# Tuning a nanobody against a FAM102A-like protein

## The starting design

The starting design was a nanobody of 121 residues, modelled against a bilaterian FAM102A-like protein, possibly just one domain of it. All structures and binding effects described here were computed rather than measured.

Target: MKKKRFKFQVNFSLEELSSVPFVNGIIFSKVRLLDGGGFSDISTREEVNNHRVKWNTKFCFHCKMSANASTGILDPCMCRVSVRK

Starting binder: QVQLQESGGGLEQPGGSLRLSCATSGVGFRVLATGWYRQAPGKQRELVATFYRRGRTSYADFVEGRFTISRDNAKNTVYLQMNGLRPEDTAVYYCHAYAEDLRTGDDYEYWGQGTQVTVSS

A model of the two together, with the target as the first chain:
Amino acid sequence: MKKKRFKFQVNFSLEELSSVPFVNGIIFSKVRLLDGGGFSDISTREEVNNHRVKWNTKFCFHCKMSANASTGILDPCMCRVSVRK
Amino acid sequence: QVQLQESGGGLEQPGGSLRLSCATSGVGFRVLATGWYRQAPGKQRELVATFYRRGRTSYADFVEGRFTISRDNAKNTVYLQMNGLRPEDTAVYYCHAYAEDLRTGDDYEYWGQGTQVTVSS
Repeated sequence: MKKKRFKFQVNFSLEELSSVPFVNGIIFSKVRLLDGGGFSDISTREEVNNHRVKWNTKFCFHCKMSANASTGILDPCMCRVSVRK
Repeated sequence: QVQLQESGGGLEQPGGSLRLSCATSGVGFRVLATGWYRQAPGKQRELVATFYRRGRTSYADFVEGRFTISRDNAKNTVYLQMNGLRPEDTAVYYCHAYAEDLRTGDDYEYWGQGTQVTVSS
């Protein structure tokens, strides 16, 4: 039984974070593809205002996914978004 | 770990130009962003410009289109072209790199020694 491989272009927009547990500071986000490729990137560093931060950062990357040829079901592809100071 | 080698500062007249350089090197790390901060005497260090590994750039508002950040991929070197220099641009400029350890996924920040830029009439 053969696996089929597919290449997807992912367009991910990181717009804002709400309910931030503090009222000030400068924070950014890291986006890391855990499966299907080696993508890592960070957003701009933006100031927290009224428990919110707006990054409005777009990430474009490829993700390679395998599927069972018999069922067509894709293997999972995980992406981690972490918020950092 | 990542090593930074910065250069290009100096003395210039208002309206003049300088180009800062920051070469990065390091095995086992992925540099996600390289850029500059500056610090004038008695002031807090402030972000000037950043070059992100996939080609995005960002600039502080005070740059007002006068500076351009770019990268030479062959040399792993990021440049800050500073045009239209003003006396208020006088500061020590520090190269800054944000890097990911490829083995652990941990991130680290690295700072250069700083290079003086002086703009005087």

Residues are numbered sequentially along each chain, not by an antibody scheme.

The nanobody's three binding loops lay across a group of target strands and the loops beside them. CDR1 met the target's G38, S40 and I42. CDR2 covered the stretch from F39 to T44 and reached T57 and C60. CDR3 set a tyrosine against the target's F28 and I42, and turned acidic side chains toward K30, R32, R45 and R84.

Each variant was made from the best design so far, called the reference, and compared with it.

## The CDR3 tyrosine and the CDR2 loop

The first change was Y98R, in CDR3. The tyrosine had rested against the target's F28 and I42 and hydrogen-bonded to R84. The change left predicted binding about as it was, and the reference stood. The arginine kept only the F28 contact, while the binder's R54 lost its hydrogen bond to target C60 and E109 its salt bridge to target R45. The contacts do not explain why these losses cost so little.

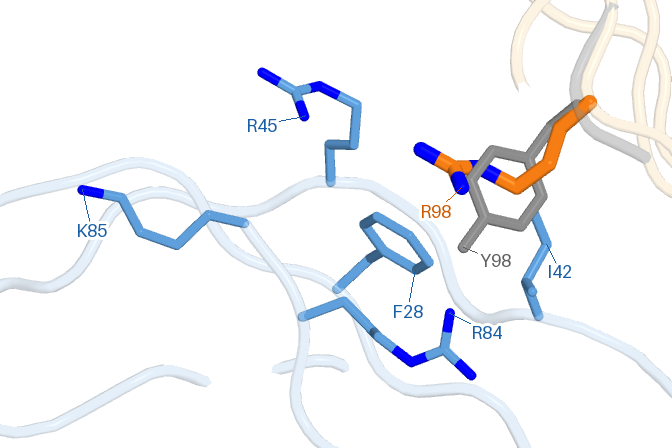
Y98R beside target F28, I42, R45 and R84, with the old side chain in gray, the new one in orange and target residues in blue. Only one of the repeated predictions is pictured each time, with dashes for its possible hydrogen bonds; the text follows the consensus of the predictions, so the two can differ.

In CDR2, R54G removed a side chain that had lain against the target's F39 and D41 and bonded to the backbone of C60. Relative to the reference, this was predicted to be a better binder, and it became the new reference. The glycine only grazed D41, but the binder's A33 now met target I42. Losing a bulky residue may have let the loops settle more comfortably.

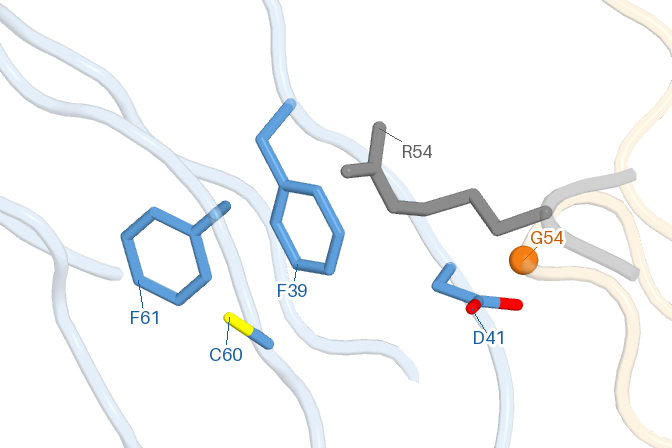
R54G with target F39, D41, C60 and F61.

S58I, also in CDR2, replaced a serine at the very edge of contact with target T44. The computed outcome was a decline in binding, and the serine stayed. The isoleucine did fit against T44, so an added contact was not enough. A branched, nonpolar group may be a poor match for this polar spot.

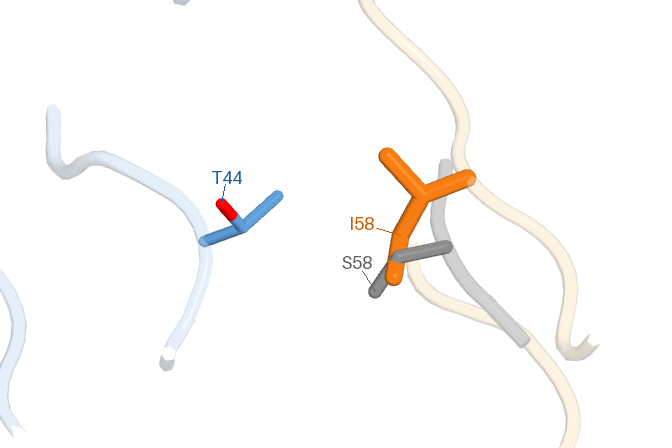
S58I with target T44.

## CDR1 and the CDR3 face

One variant combined L32R in CDR1 with Y98A in CDR3. The leucine had leaned on target S40, and the tyrosine had its contacts with F28, I42 and R84. This binder was expected to bind far less tightly and was set aside. It adopted a different pose, in which the new arginine found no stable partner and the alanine just brushed target R5. Removing hydrophobic surface from both loops may have unseated it, but the damage cannot be assigned to either change alone.

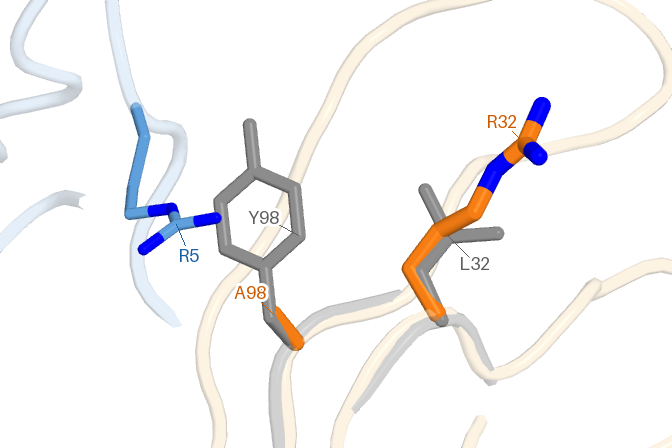
L32R and Y98A with target R5, the old binder being superimposed on the new pose.

D107E lengthened a CDR3 aspartate that had lain against target K30 and formed salt bridges with K30 and R84. The modelled binder held the target much more loosely, so the aspartate was retained. Glutamate kept those contacts, and the backbone of binder G105 gained a hydrogen bond to K30, but Y98 lost its bond to R84. That bond had also vanished in Y98R without evident harm, so the likelier explanation is that the extra methylene strained the fit between the charges.

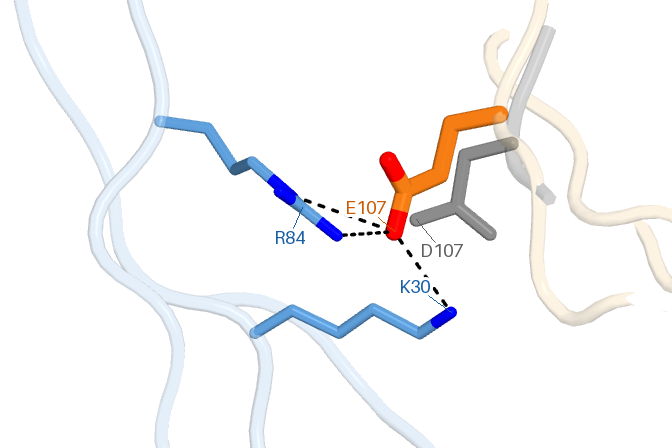
D107E with target K30 and R84.

## Charge pairs at the target's D41 and R45

R56L altered a CDR2 arginine that had formed a salt bridge with target D41, bonded to the backbone of I42 and rested on T57. In the model, this binder engaged the target less tightly than the reference, and it was dropped. Leucine only skimmed T44 and T57. The binder's Y52 and G105 gained hydrogen bonds, but A33 left target I42 and E109 left R45. A nonpolar side chain offers neither charge nor hydrogen-bond donors, which probably accounts for the decline.

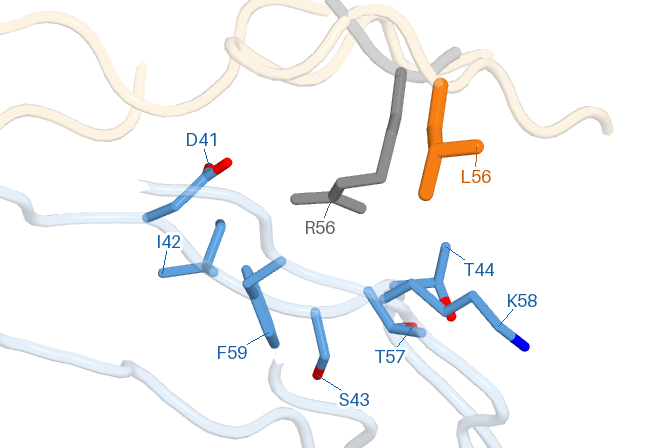
R56L with target D41, I42, T44, T57 and their neighbors.

E109W replaced the CDR3 glutamate that had paired with target R45. The change weakened predicted binding and was not kept. Tryptophan lay against the target's F28 and R45, while the binder's Y37 gained a hydrogen bond to R45 and E100 a salt bridge to R32. Aromatic contact with the arginine was apparently worth less than an opposing charge.

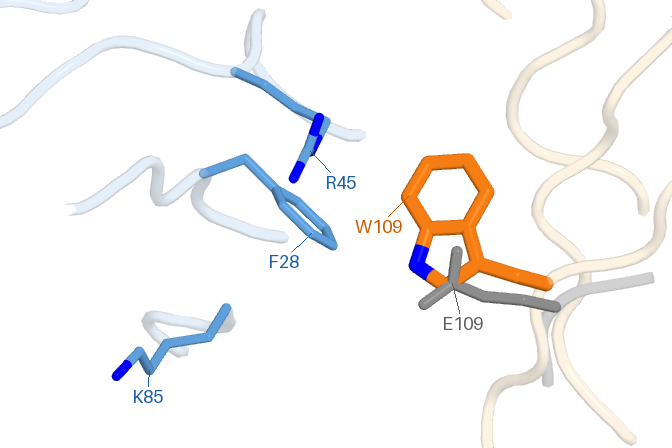
E109W with target F28, R45 and K85.

R53A and G54S were made together in CDR2. The arginine had made only glancing contact with the target's S40 and D41, and the glycine with D41. The pair was predicted to make a better binder and became the reference. Alanine had no lasting target contact, serine hydrogen-bonded to D41, and the binder's E100 gained a salt bridge to target R32. A small hydroxyl suits a nearby carboxylate, and shedding a little-used positive charge may help against a basic target, but neither change was tested alone.

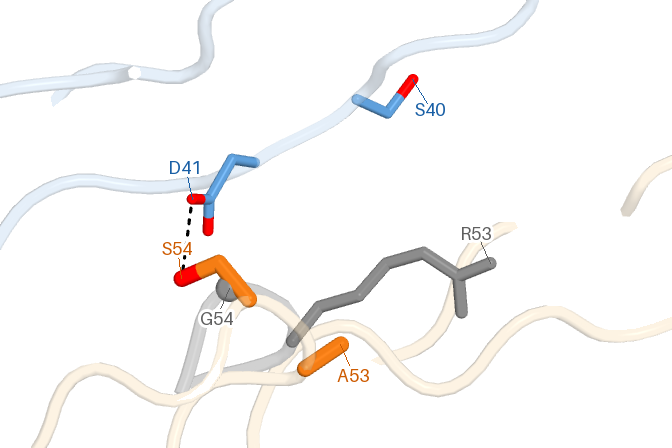
R53A and G54S with target S40 and D41.

S54N then exchanged that serine, with its bond to target D41, for a larger polar residue. The result was a decline in computed binding, and serine remained. Asparagine also bonded to D41, so the contacts do not distinguish them. Taken with the gain from removing arginine here, the result suggests that the position prefers a small residue.

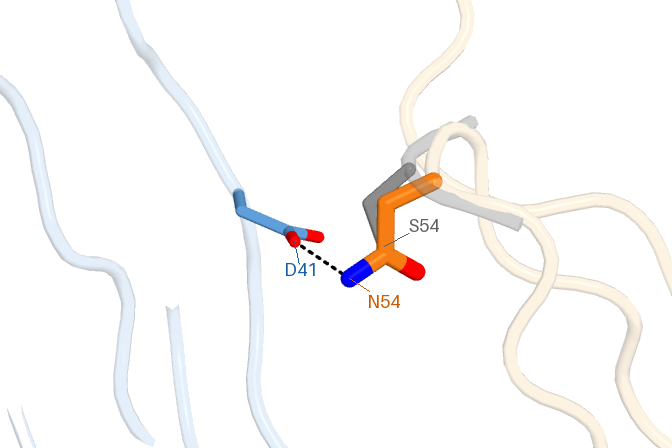
S54N with target D41.

E109D shortened the binder's acidic partner for target R45. This variant was expected to bind about as tightly as the reference, which was left unchanged. Aspartate preserved the salt bridge. Charge seemed to matter more than reach at this position, perhaps because the flexible arginine could adjust.

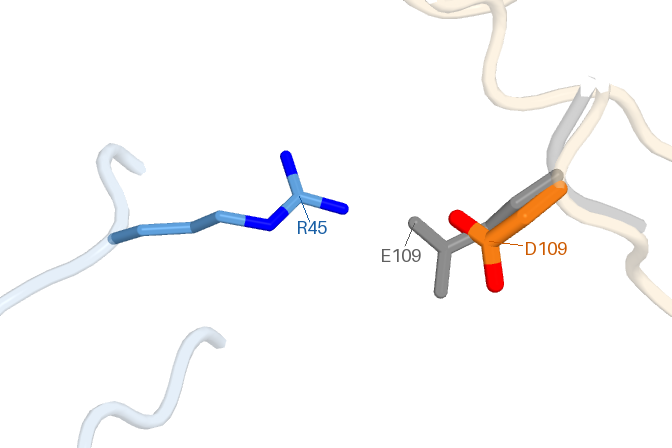
E109D with target R45.

## Around the target's I42 and R84

Y52W enlarged a CDR2 tyrosine that had covered the target's I42, S43 and T44. The model had this binder holding far more loosely, and it went no further. Tryptophan touched the same residues and added a hydrogen bond to the I42 backbone, while the binder's R56 lost contact with target T57. The larger ring may have crowded its neighbor, although the contacts barely account for so large a drop.

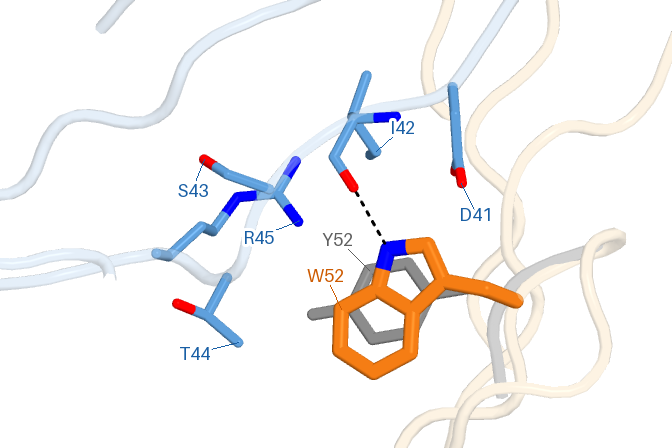
Y52W with the target stretch from D41 to R45.

D107E was tried again, now with A53 and S54 in the binder. As before, the aspartate had bridged the target's K30 and R84. Predicted binding was much looser than for the reference, and the change was discarded. Both salt bridges survived, but the binder's Y98 again lost target R84, and E100 lost target R32. The repeat strengthened the inference that side-chain length matters here.

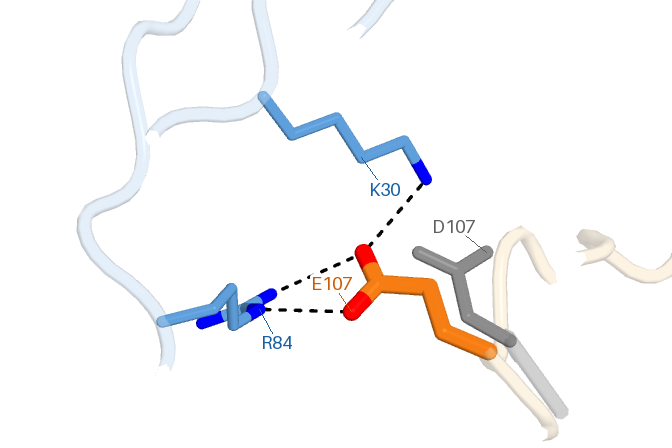
D107E in the A53/S54 binder, with target K30 and R84.

Y98Q put an amide in place of the ring that had met the target's F28, I42 and R84. The change weakened computed binding, so tyrosine stayed. Glutamine still touched F28 and I42 but hydrogen-bonded to R45 instead of R84. The binder's G105 gained a backbone bond to target K30, and E100 lost its bridge to R32. Since arginine had been tolerated, aromaticity cannot be the whole explanation. A large side chain may simply fill this space better.

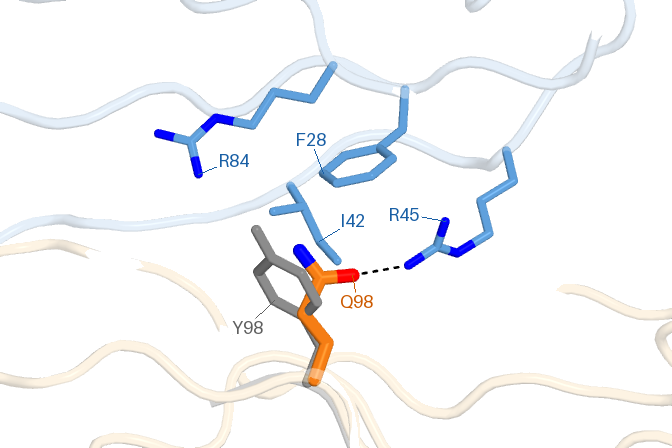
Y98Q with target F28, I42, R45 and R84.

R56Y offered an aromatic substitute for the arginine that had engaged the target's D41, I42 backbone and T57. It was predicted to be a far poorer binder and was not adopted. Tyrosine lay against T44 and T57 and bonded to the K58 backbone. The binder's L32, Y52 and G105 gained contacts, but A33 lost target I42, S54 lost D41 and E109 lost R45. As with leucine, new contacts apparently could not replace a positive charge beside D41.

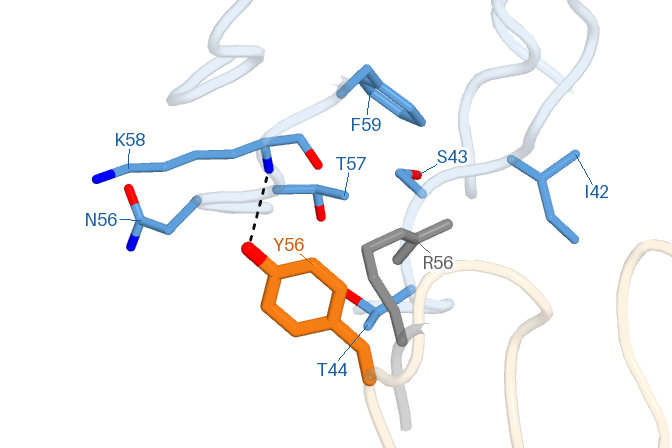
R56Y with target I42, T44, T57, K58 and their neighbors.

## Near the target's K30 and R32

G105H added a side chain where a CDR3 glycine had made only faint contact with the target's K30 and R32. The computed outcome was an improvement, and this variant became the reference. Histidine settled against R32, although the binder's E100 lost its salt bridge to that residue. A flat, largely uncharged ring can lie along an arginine, and here it probably filled unused space.

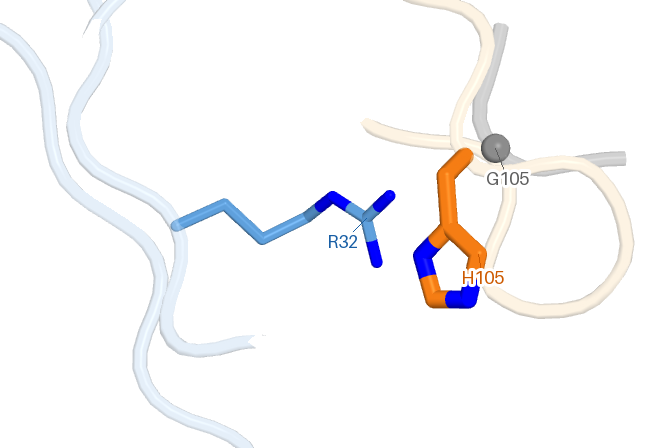
G105H with target R32.

R30Y in CDR1 was paired with D107E in CDR3. The arginine had hydrogen-bonded to the target's G38 backbone and S40, and the aspartate had bridged K30 and R84. This binder was expected to bind less tightly, and the reference was kept. Tyrosine only grazed S40. Glutamate retained its salt bridges, while the binder's Y98 once more lost target R84. Because D107E had been harmful alone, the effect of R30Y could not be separated.

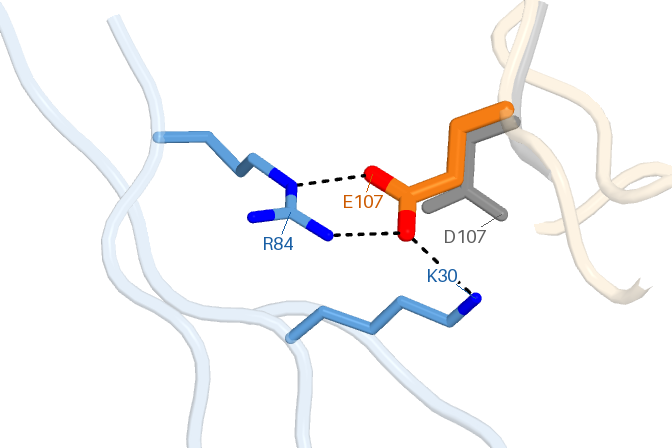
The D107E change of the paired variant, with target K30 and R84.

## What the target wants from a binder

The best design overall carried R53A, R54S and G105H relative to the start. It was predicted to bind far better, with a confidently modelled interface.

Final binder: QVQLQESGGGLEQPGGSLRLSCATSGVGFRVLATGWYRQAPGKQRELVATFYASGRTSYADFVEGRFTISRDNAKNTVYLQMNGLRPEDTAVYYCHAYAEDLRTHDDYEYWGQGTQVTVSS

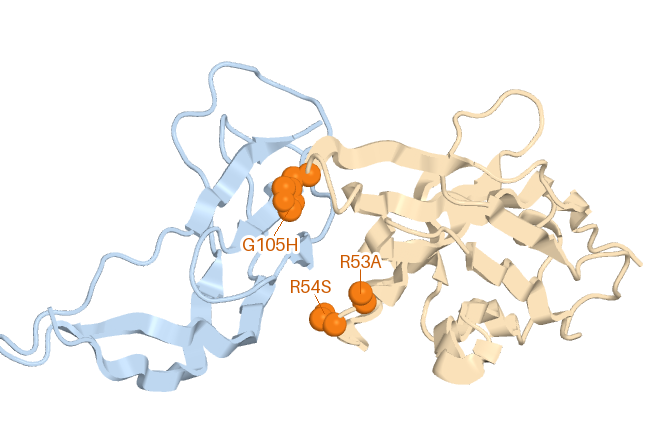
The final complex, with the target in pale blue, the binder in pale orange and the changed side chains as orange spheres.

The predictions favor matching the target's charges: arginine at binder position 56 for D41, aspartate at 107 for K30 and R84, and either acid at 109 for R45. Around target I42 and F28 they favor tyrosine at 52 and a large side chain at 98, where tyrosine and arginine performed alike. They also favor a small residue at 54, with serine alongside A53 doing best, and histidine at 105 against target R32. The binder's R30, L32, A33 and E100, with framework Y37 and L47, completed the modelled interface but were never tested individually.

The changes to avoid, by these predictions, are removing the charge at 56 or 109, lengthening D107, enlarging Y52 or S54, placing isoleucine at 58 or glutamine at 98, and combining L32R with Y98A. Several such variants kept or even added contacts, so a side chain's size and charge appear to be a better guide here than how much of the target it touches.